Mutating an antibody against a helix-turn-helix regulator

The target was a helix-turn-helix transcriptional regulator from Eubacteriales, or possibly one domain of it. The site took in helical stretches around Asp13 and His14, Ala24 and Ile25, and Glu48 to Phe53, along with the loop residues Asn15, Met16, Lys26 and Asn54.

Target sequence: MISYKPLWKLLIDHNMTKTDLQRAIKCSSNTIGKMTRGETISMKNLIEICELFNCQLSDIAIIENDKKIIEND

The binder was an antibody Fv, made of heavy (HC) and light (LC) variable domains.

Starting design: VH: QVQLQQPGAELVKPGASVKLSCKASGYTSTRYVLNWVKQRPGQGLEWIGNIYAKFLFPNYNERFKSKATLTVDTSSSTAYMQLSSLTSDDSAVYYCARLDQNHGEDFYWGQGTLVTVSA VL: EIVMTQAAPSVPVTPGESVSISCRSSKSLLTSTGHNDLYWFLQRPGQSPQLLIYRASNRASGVPDRFSGSGSGTAFTLRISRVEAEDVGVYYCLQMSVIQNTFGAGTKLELK

Every structure and outcome here was computed, and none was measured in an experiment. Antibody residues are marked HC or LC and numbered sequentially along each chain, while unmarked residues belong to the target. Each variant was built on the best design so far and compared with it.

1. The first variant, HC Arg31Ser, changed a CDR-H1 arginine that lay against Glu51 and hydrogen-bonded to Asn54. The mutation weakened predicted affinity, and the starting design stayed. Serine only grazed Glu51 and made no bond to Asn54, probably because it was too short to cover the distance.

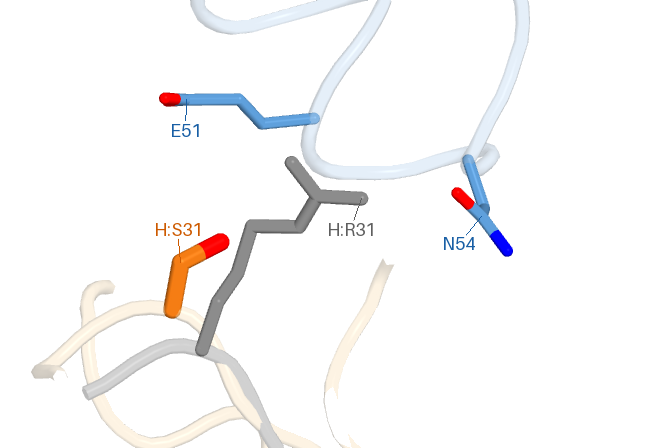
HC Arg31Ser near Glu51 and Asn54, with the old side chain in gray, the new one in orange and target residues in blue. Each close-up shows one of several predicted models, with close polar atoms joined by dashes; the description keeps to bonds found in a majority of the models.

2. This variant combined HC Arg31Lys, HC Phe55Arg and HC Gln101Leu. Besides the arginine, it replaced a CDR-H2 ring nestled among Ala24, Ile25, Glu48, Glu51 and Leu52, and a CDR-H3 glutamine bonded to the Leu52 backbone. The modelled complex appeared far less stable, and the variant was dropped. It could not be placed reliably on the target. Putting a charge into the ring's partly hydrophobic niche was a plausible cause, but the mutations could not be judged separately.

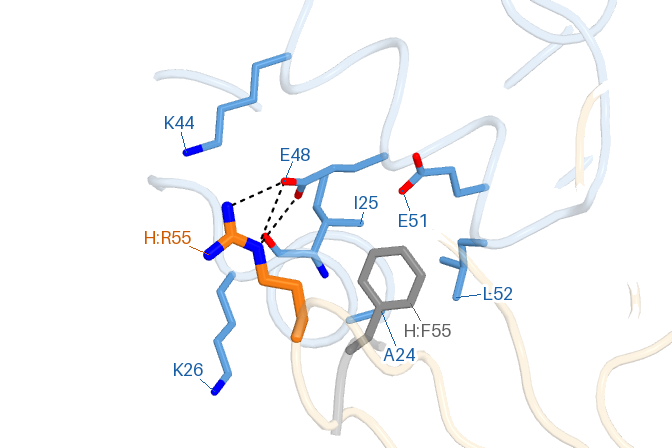
HC Phe55Arg, shown with Ala24, Ile25, Lys26, Glu48, Glu51 and Leu52.

3. HC Pro58Thr changed a CDR-H2 proline with no lasting target contact, and LC Thr31Leu a CDR-L1 threonine resting on Asp13. With the pair, predicted affinity rose, and both were carried forward. HC Thr58 hydrogen-bonded through its backbone to Arg23, and LC Leu31 covered His14 as well as Asp13. Removing proline frees a backbone NH, and leucine offers more nonpolar surface, so either could have helped.

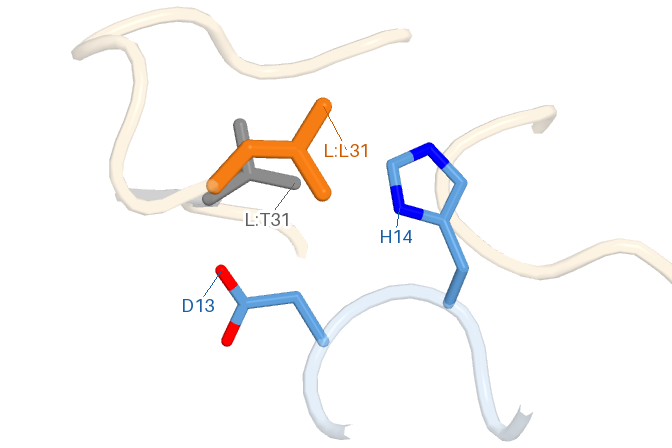
LC Thr31Leu beside Asp13 and His14.

4. Next came HC Thr58Gln and HC Gly104Leu. The threonine had its backbone bond to Arg23, while the CDR-H3 glycine had no regular partner. Together they improved predicted affinity and were kept. Glutamine preserved the Arg23 bond, and leucine just brushed Asn54. Nearby, HC Phe55 regained a contact with Ala24 and HC Gln101 a bond to the Leu52 backbone, while HC Arg31 moved its hydrogen bond from Asn54 to the Glu51 backbone. The gain may have come from the loops settling differently.

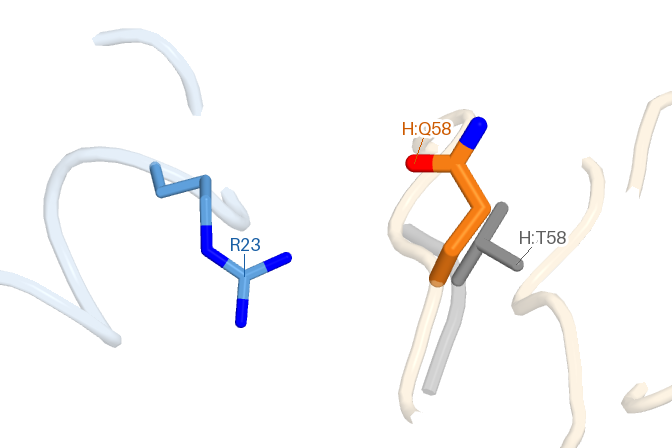
HC Thr58Gln next to Arg23.

5. LC Ser32Val replaced a CDR-L1 serine that hydrogen-bonded to Asp13 through both backbone and side chain. Carrying valine, the modelled complex appeared less stable, so serine stayed. Valine kept the backbone bond and reached Lys9 and Leu10, but it had no hydroxyl to offer the aspartate. The added packing apparently did not pay for that loss.

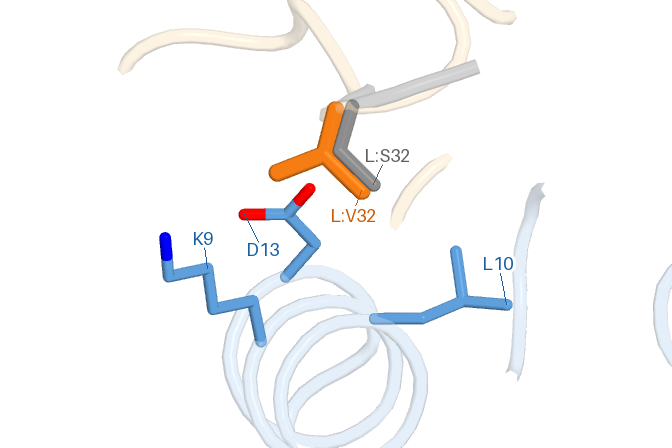
LC Ser32Val with Lys9, Leu10 and Asp13.

6. HC Arg31Tyr was paired with LC Ser97Lys. The arginine leaned on Glu51 and bonded to its backbone, and the CDR-L3 serine sat at the fringe of Asp13 and His14. Computed affinity fell, and neither was kept. Tyrosine reproduced the arginine's contacts, while lysine lay against Asp13 and made a backbone bond to His14. Those contacts did not explain the decline, though losing a positive charge near Glu51 may have contributed.

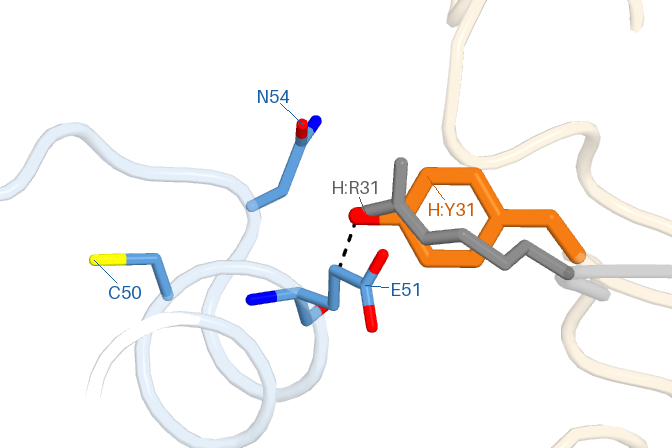
HC Arg31Tyr among Cys50, Glu51 and Asn54.

7. HC Gln101Leu was now tried alone. The glutamine's side chain bonded to the backbone of Glu51 and Leu52, and its own backbone bonded to Asn54. The mutation improved predicted affinity and joined the best design so far. Leucine retained only the Asn54 bond, so no new contact accounted for the gain. Perhaps the glutamine's bonds had not repaid the cost of stripping water from its amide. The result also suggested that leucine was not the main trouble in variant 2.

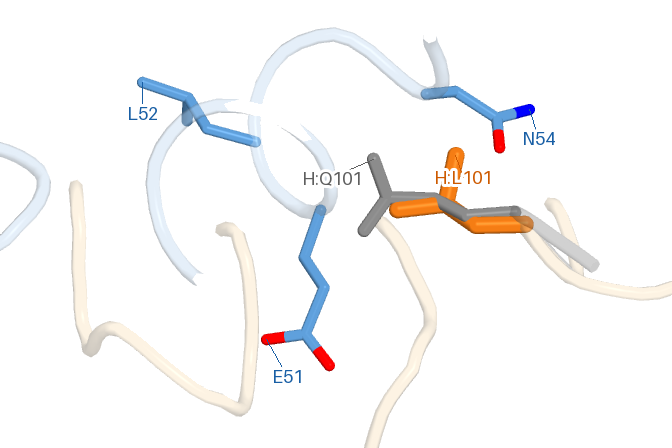
HC Gln101Leu with Glu51, Leu52 and Asn54.

8. HC Phe55Trp enlarged the ring that sat among Ala24, Ile25, Glu48, Glu51 and Leu52, at a position whose backbone bonded to Lys26. The modelled complex appeared about as stable as before, so phenylalanine remained. Tryptophan filled the same niche and hydrogen-bonded to Glu48, but HC Phe57 lost touch with Leu52. The gain and loss may have cancelled.

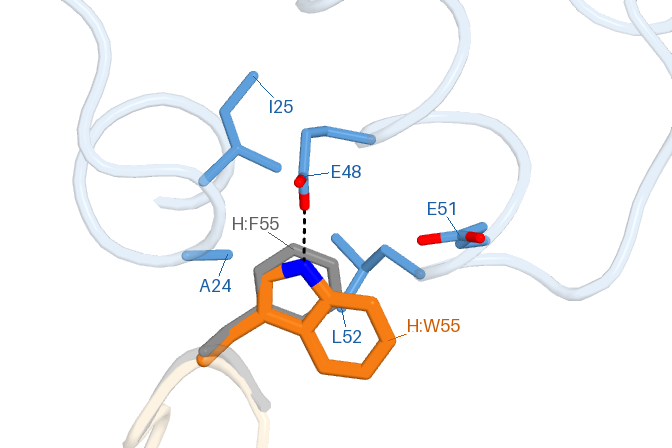
HC Phe55Trp amid Ala24, Ile25, Glu48, Glu51 and Leu52.

9. HC Asn102Leu altered a CDR-H3 residue that had no consistent contact with the target. With leucine, predicted affinity fell, and the variant was set aside. The new side chain found no partner either. HC Arg31 gained a salt bridge to Glu51 while HC Phe55 slipped off that residue, hinting at an indirect effect on the neighbouring loops.

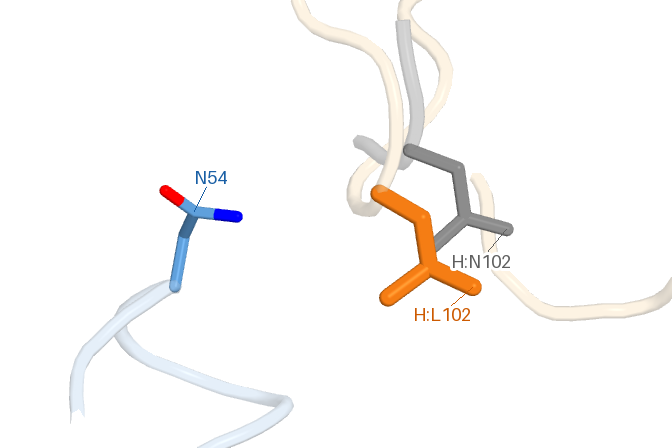
HC Asn102Leu near Asn54.

10. The same HC Asn102Leu was then joined by LC Ile99Met. The CDR-L3 isoleucine rested on Met16 and shared a backbone-to-backbone hydrogen bond with His14. The pair weakened predicted affinity and was not kept. Methionine gave up the His14 bond but extended across Met16, Leu52 and Phe53, while HC Leu102 only skimmed Asn54. HC Phe55 again lost Glu51, so the cost seen in variant 9 seemed to persist.

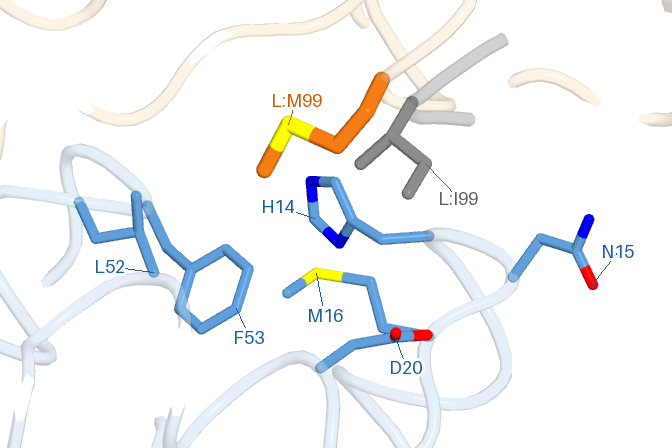
LC Ile99Met with His14, Asn15, Met16, Leu52 and Phe53.

11. LC Ile99Met was tested by itself, replacing the isoleucine that touched Met16 and bonded to His14. The modelled complex appeared about as stable as the best design so far, which stayed in place. Methionine again reached Leu52 and Phe53, but the His14 bond disappeared, as did the contact between HC Phe57 and Met16. It looked like an even trade, pointing to HC Asn102Leu as the liability in variant 10.

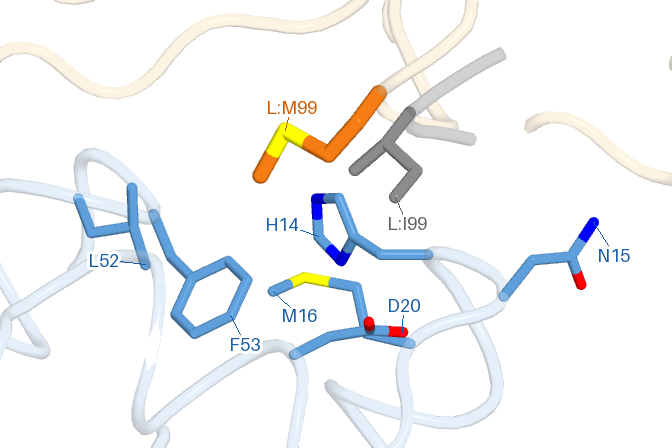
LC Ile99Met, shown against His14, Met16, Leu52 and Phe53.

12. HC Phe55Trp and LC Ile99Met were combined, changing the ring beside Ile25 and Leu52 and the isoleucine on Met16. Predicted affinity stayed about where it was, and the pair was not adopted. Tryptophan bonded to Glu48, and HC Lys54 formed a salt bridge to it. Methionine kept the His14 bond and touched His14, Met16 and Phe53. However, neither it nor HC Phe57 touched Leu52, which may have offset the additions.

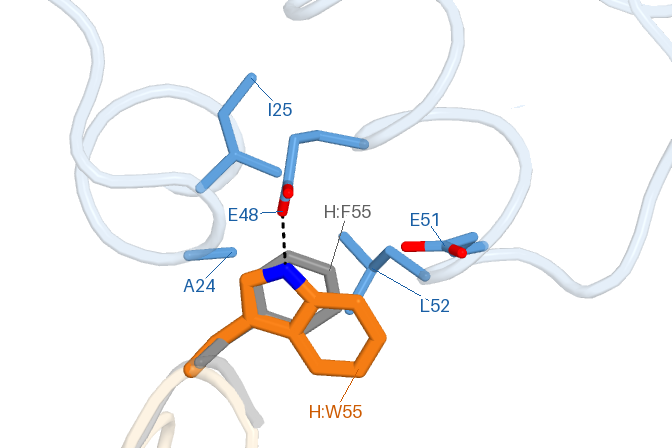
HC Phe55Trp with Ala24, Ile25, Glu48, Glu51 and Leu52.

13. This variant carried HC Phe57Asp, LC Thr33Tyr and LC Ile99Trp. The CDR-H2 phenylalanine had spanned Met16, Arg23, Ala24 and Leu52, the CDR-L1 threonine had touched Asp59, and the isoleucine had met Met16 and His14. The mutations greatly weakened predicted affinity and were discarded. The antibody took a different pose, with HC Asp57 salt-bridged to Lys5, LC Tyr33 against Leu10, Asp13 and His14, and LC Trp99 on Lys5 and Ile62. A charge and a bulky ring may have been incompatible with the hydrophobic surface around Met16, though no mutation was isolated.

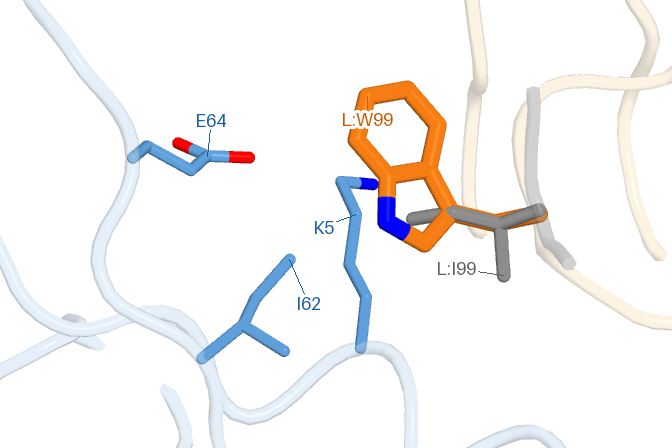
LC Ile99Trp with Lys5, Ile62 and Glu64, the previous binder overlaid on this variant's pose.

14. HC Phe55Trp was paired with HC Asn102Leu, changing the ring in the Ile25 and Leu52 niche and the asparagine that lacked a partner. The modelled complex appeared about as stable, so the best design so far was unchanged. Tryptophan and leucine both touched Glu51, although HC Arg31 let go of it. HC Lys54 bridged to Glu48, and HC Leu104 settled on Asn54. The larger ring seemed to offset the leucine's cost, perhaps by holding Glu51 where phenylalanine had slipped.

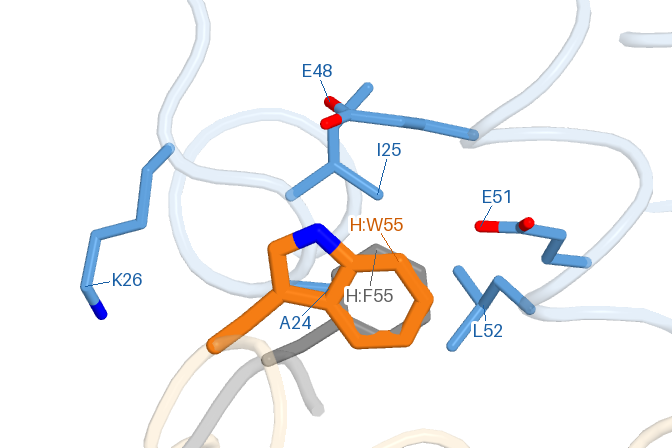
HC Phe55Trp alongside Ala24, Ile25, Lys26, Glu48, Glu51 and Leu52.

15. HC Phe55Trp, HC Asn102Leu and LC Ile99Met then went in together, replacing the same ring, the free asparagine and the isoleucine on Met16. Predicted affinity rose, and all three were carried forward. Tryptophan held the whole niche, methionine spanned Met16, Leu52 and Phe53, and HC Leu102 lightly touched Asn54. HC Lys54 bridged to Glu48, and HC Leu104 lay on Asn54. None of these mutations had helped alone or in pairs, so the benefit seemed to need the full set, perhaps because it let both chains close around Leu52.

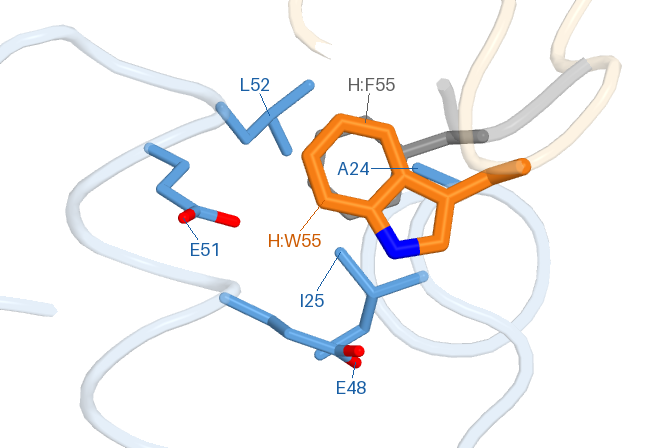
HC Phe55Trp surrounded by Ala24, Ile25, Glu48, Glu51 and Leu52.

16. HC Leu56Gly, LC Met99Leu and LC Asn101Ser came next. The CDR-H2 leucine grazed Lys26, the methionine covered Met16, Leu52 and Phe53, and the CDR-L3 asparagine had no steady partner. The set weakened predicted affinity and was dropped. LC Leu99 touched only Met16, and neither the glycine nor the serine engaged the target. The shorter reach at LC 99 was one likely cost, and a looser CDR-H2 was another possibility.

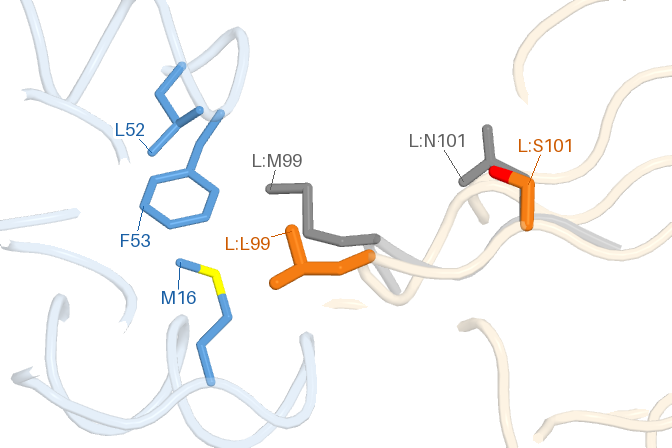
LC Met99Leu and LC Asn101Ser, with Met16, Leu52 and Phe53.

17. HC Phe57Leu changed a ring lying on Ala24 and Leu52, and LC Ser97Ile a serine whose backbone bonded to His14. The modelled complex appeared about as stable, and neither was adopted. Leucine kept only Ala24, while isoleucine lay against His14 and Asn15. LC Lys27 picked up Ile12, Asp13 and Asn15, but LC Arg55 lost contacts with Asn54 and LC Met99 left Leu52. Gains at one side of the site seemed to balance losses at the other.

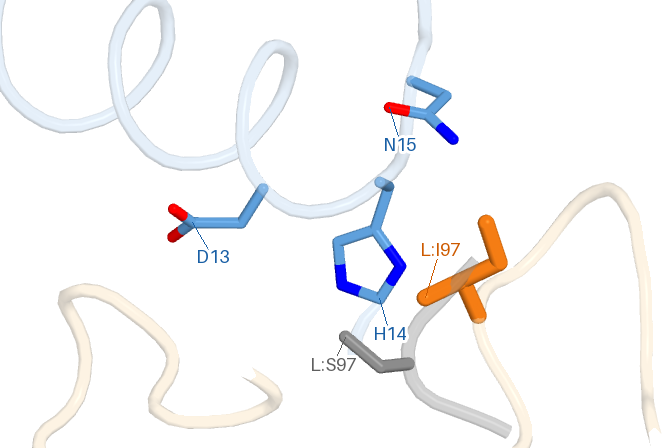
LC Ser97Ile beside Asp13, His14 and Asn15.

18. HC Trp55Asn, HC Leu101Arg and HC Leu102Met replaced the ring in the Ile25 and Leu52 niche, the leucine whose backbone bonded to Asn54, and the leucine that brushed Asn54. Computed affinity fell, and the variant was not kept. Asparagine engaged Lys26 and the Ala24 backbone but vacated the niche. Arginine bonded to the backbone of Leu52 and Phe53, methionine touched Glu51 and Leu52, and HC Lys54 lost its salt bridge to Glu51. The new polar bonds probably could not replace the ring's packing, though the blame could not be divided.

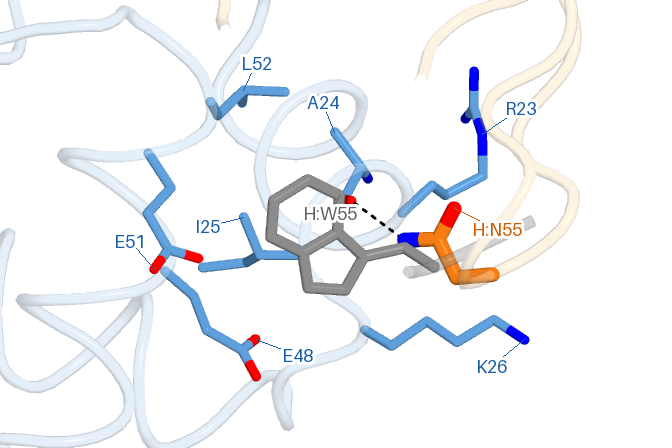
HC Trp55Asn with Ala24, Ile25, Lys26, Glu48, Glu51 and Leu52.

The best design overall was variant 15, predicted to bind far better than the starting antibody and with a confidently modelled interface. It differed from the start by HC Phe55Trp, Pro58Gln, Gln101Leu, Asn102Leu and Gly104Leu, and by LC Thr31Leu and Ile99Met.

Final design: VH: QVQLQQPGAELVKPGASVKLSCKASGYTSTRYVLNWVKQRPGQGLEWIGNIYAKWLFQNYNERFKSKATLTVDTSSSTAYMQLSSLTSDDSAVYYCARLDLLHLEDFYWGQGTLVTVSA VL: EIVMTQAAPSVPVTPGESVSISCRSSKSLLLSTGHNDLYWFLQRPGQSPQLLIYRASNRASGVPDRFSGSGSGTAFTLRISRVEAEDVGVYYCLQMSVMQNTFGAGTKLELK

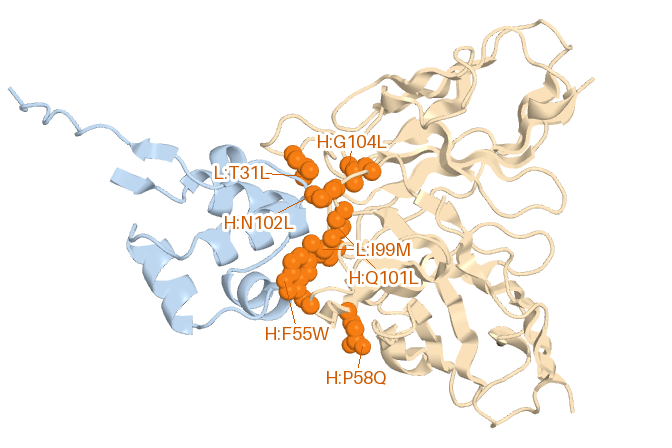
The whole final complex, with the target in pale blue, the binder in pale orange and side chains that differ from the start as orange spheres.

For this target, the predictions favored hydrophobic cover around Leu52. That meant an aromatic ring at HC 55 reaching Ala24 and Ile25, a nonpolar side chain at HC 57, and a long, flexible methionine at LC 99 extending from Met16 to Phe53. The tryptophan and methionine paid off only together and with HC Leu102. Leucine was preferred to glutamine at HC 101, and the leucines at HC 104 and LC 31 each arrived in a favorable pair, alongside changes at HC 58 that made or kept a backbone bond to Arg23.

Around that core, the favored designs had polar partners for polar residues: LC Ser32 for Asp13, HC Lys54 for Glu48 and Glu51, and LC Arg55 and the HC 101 backbone for Asn54. Arginine also fared best at HC 31, although it had no steady contact in the final model. The predictions argued against losing the LC 32 hydroxyl or adding HC Leu102 alone. More tentatively, since these came with other mutations, they disfavored polar or charged residues at HC 55, a charge at HC 57, and tryptophan or leucine at LC 99.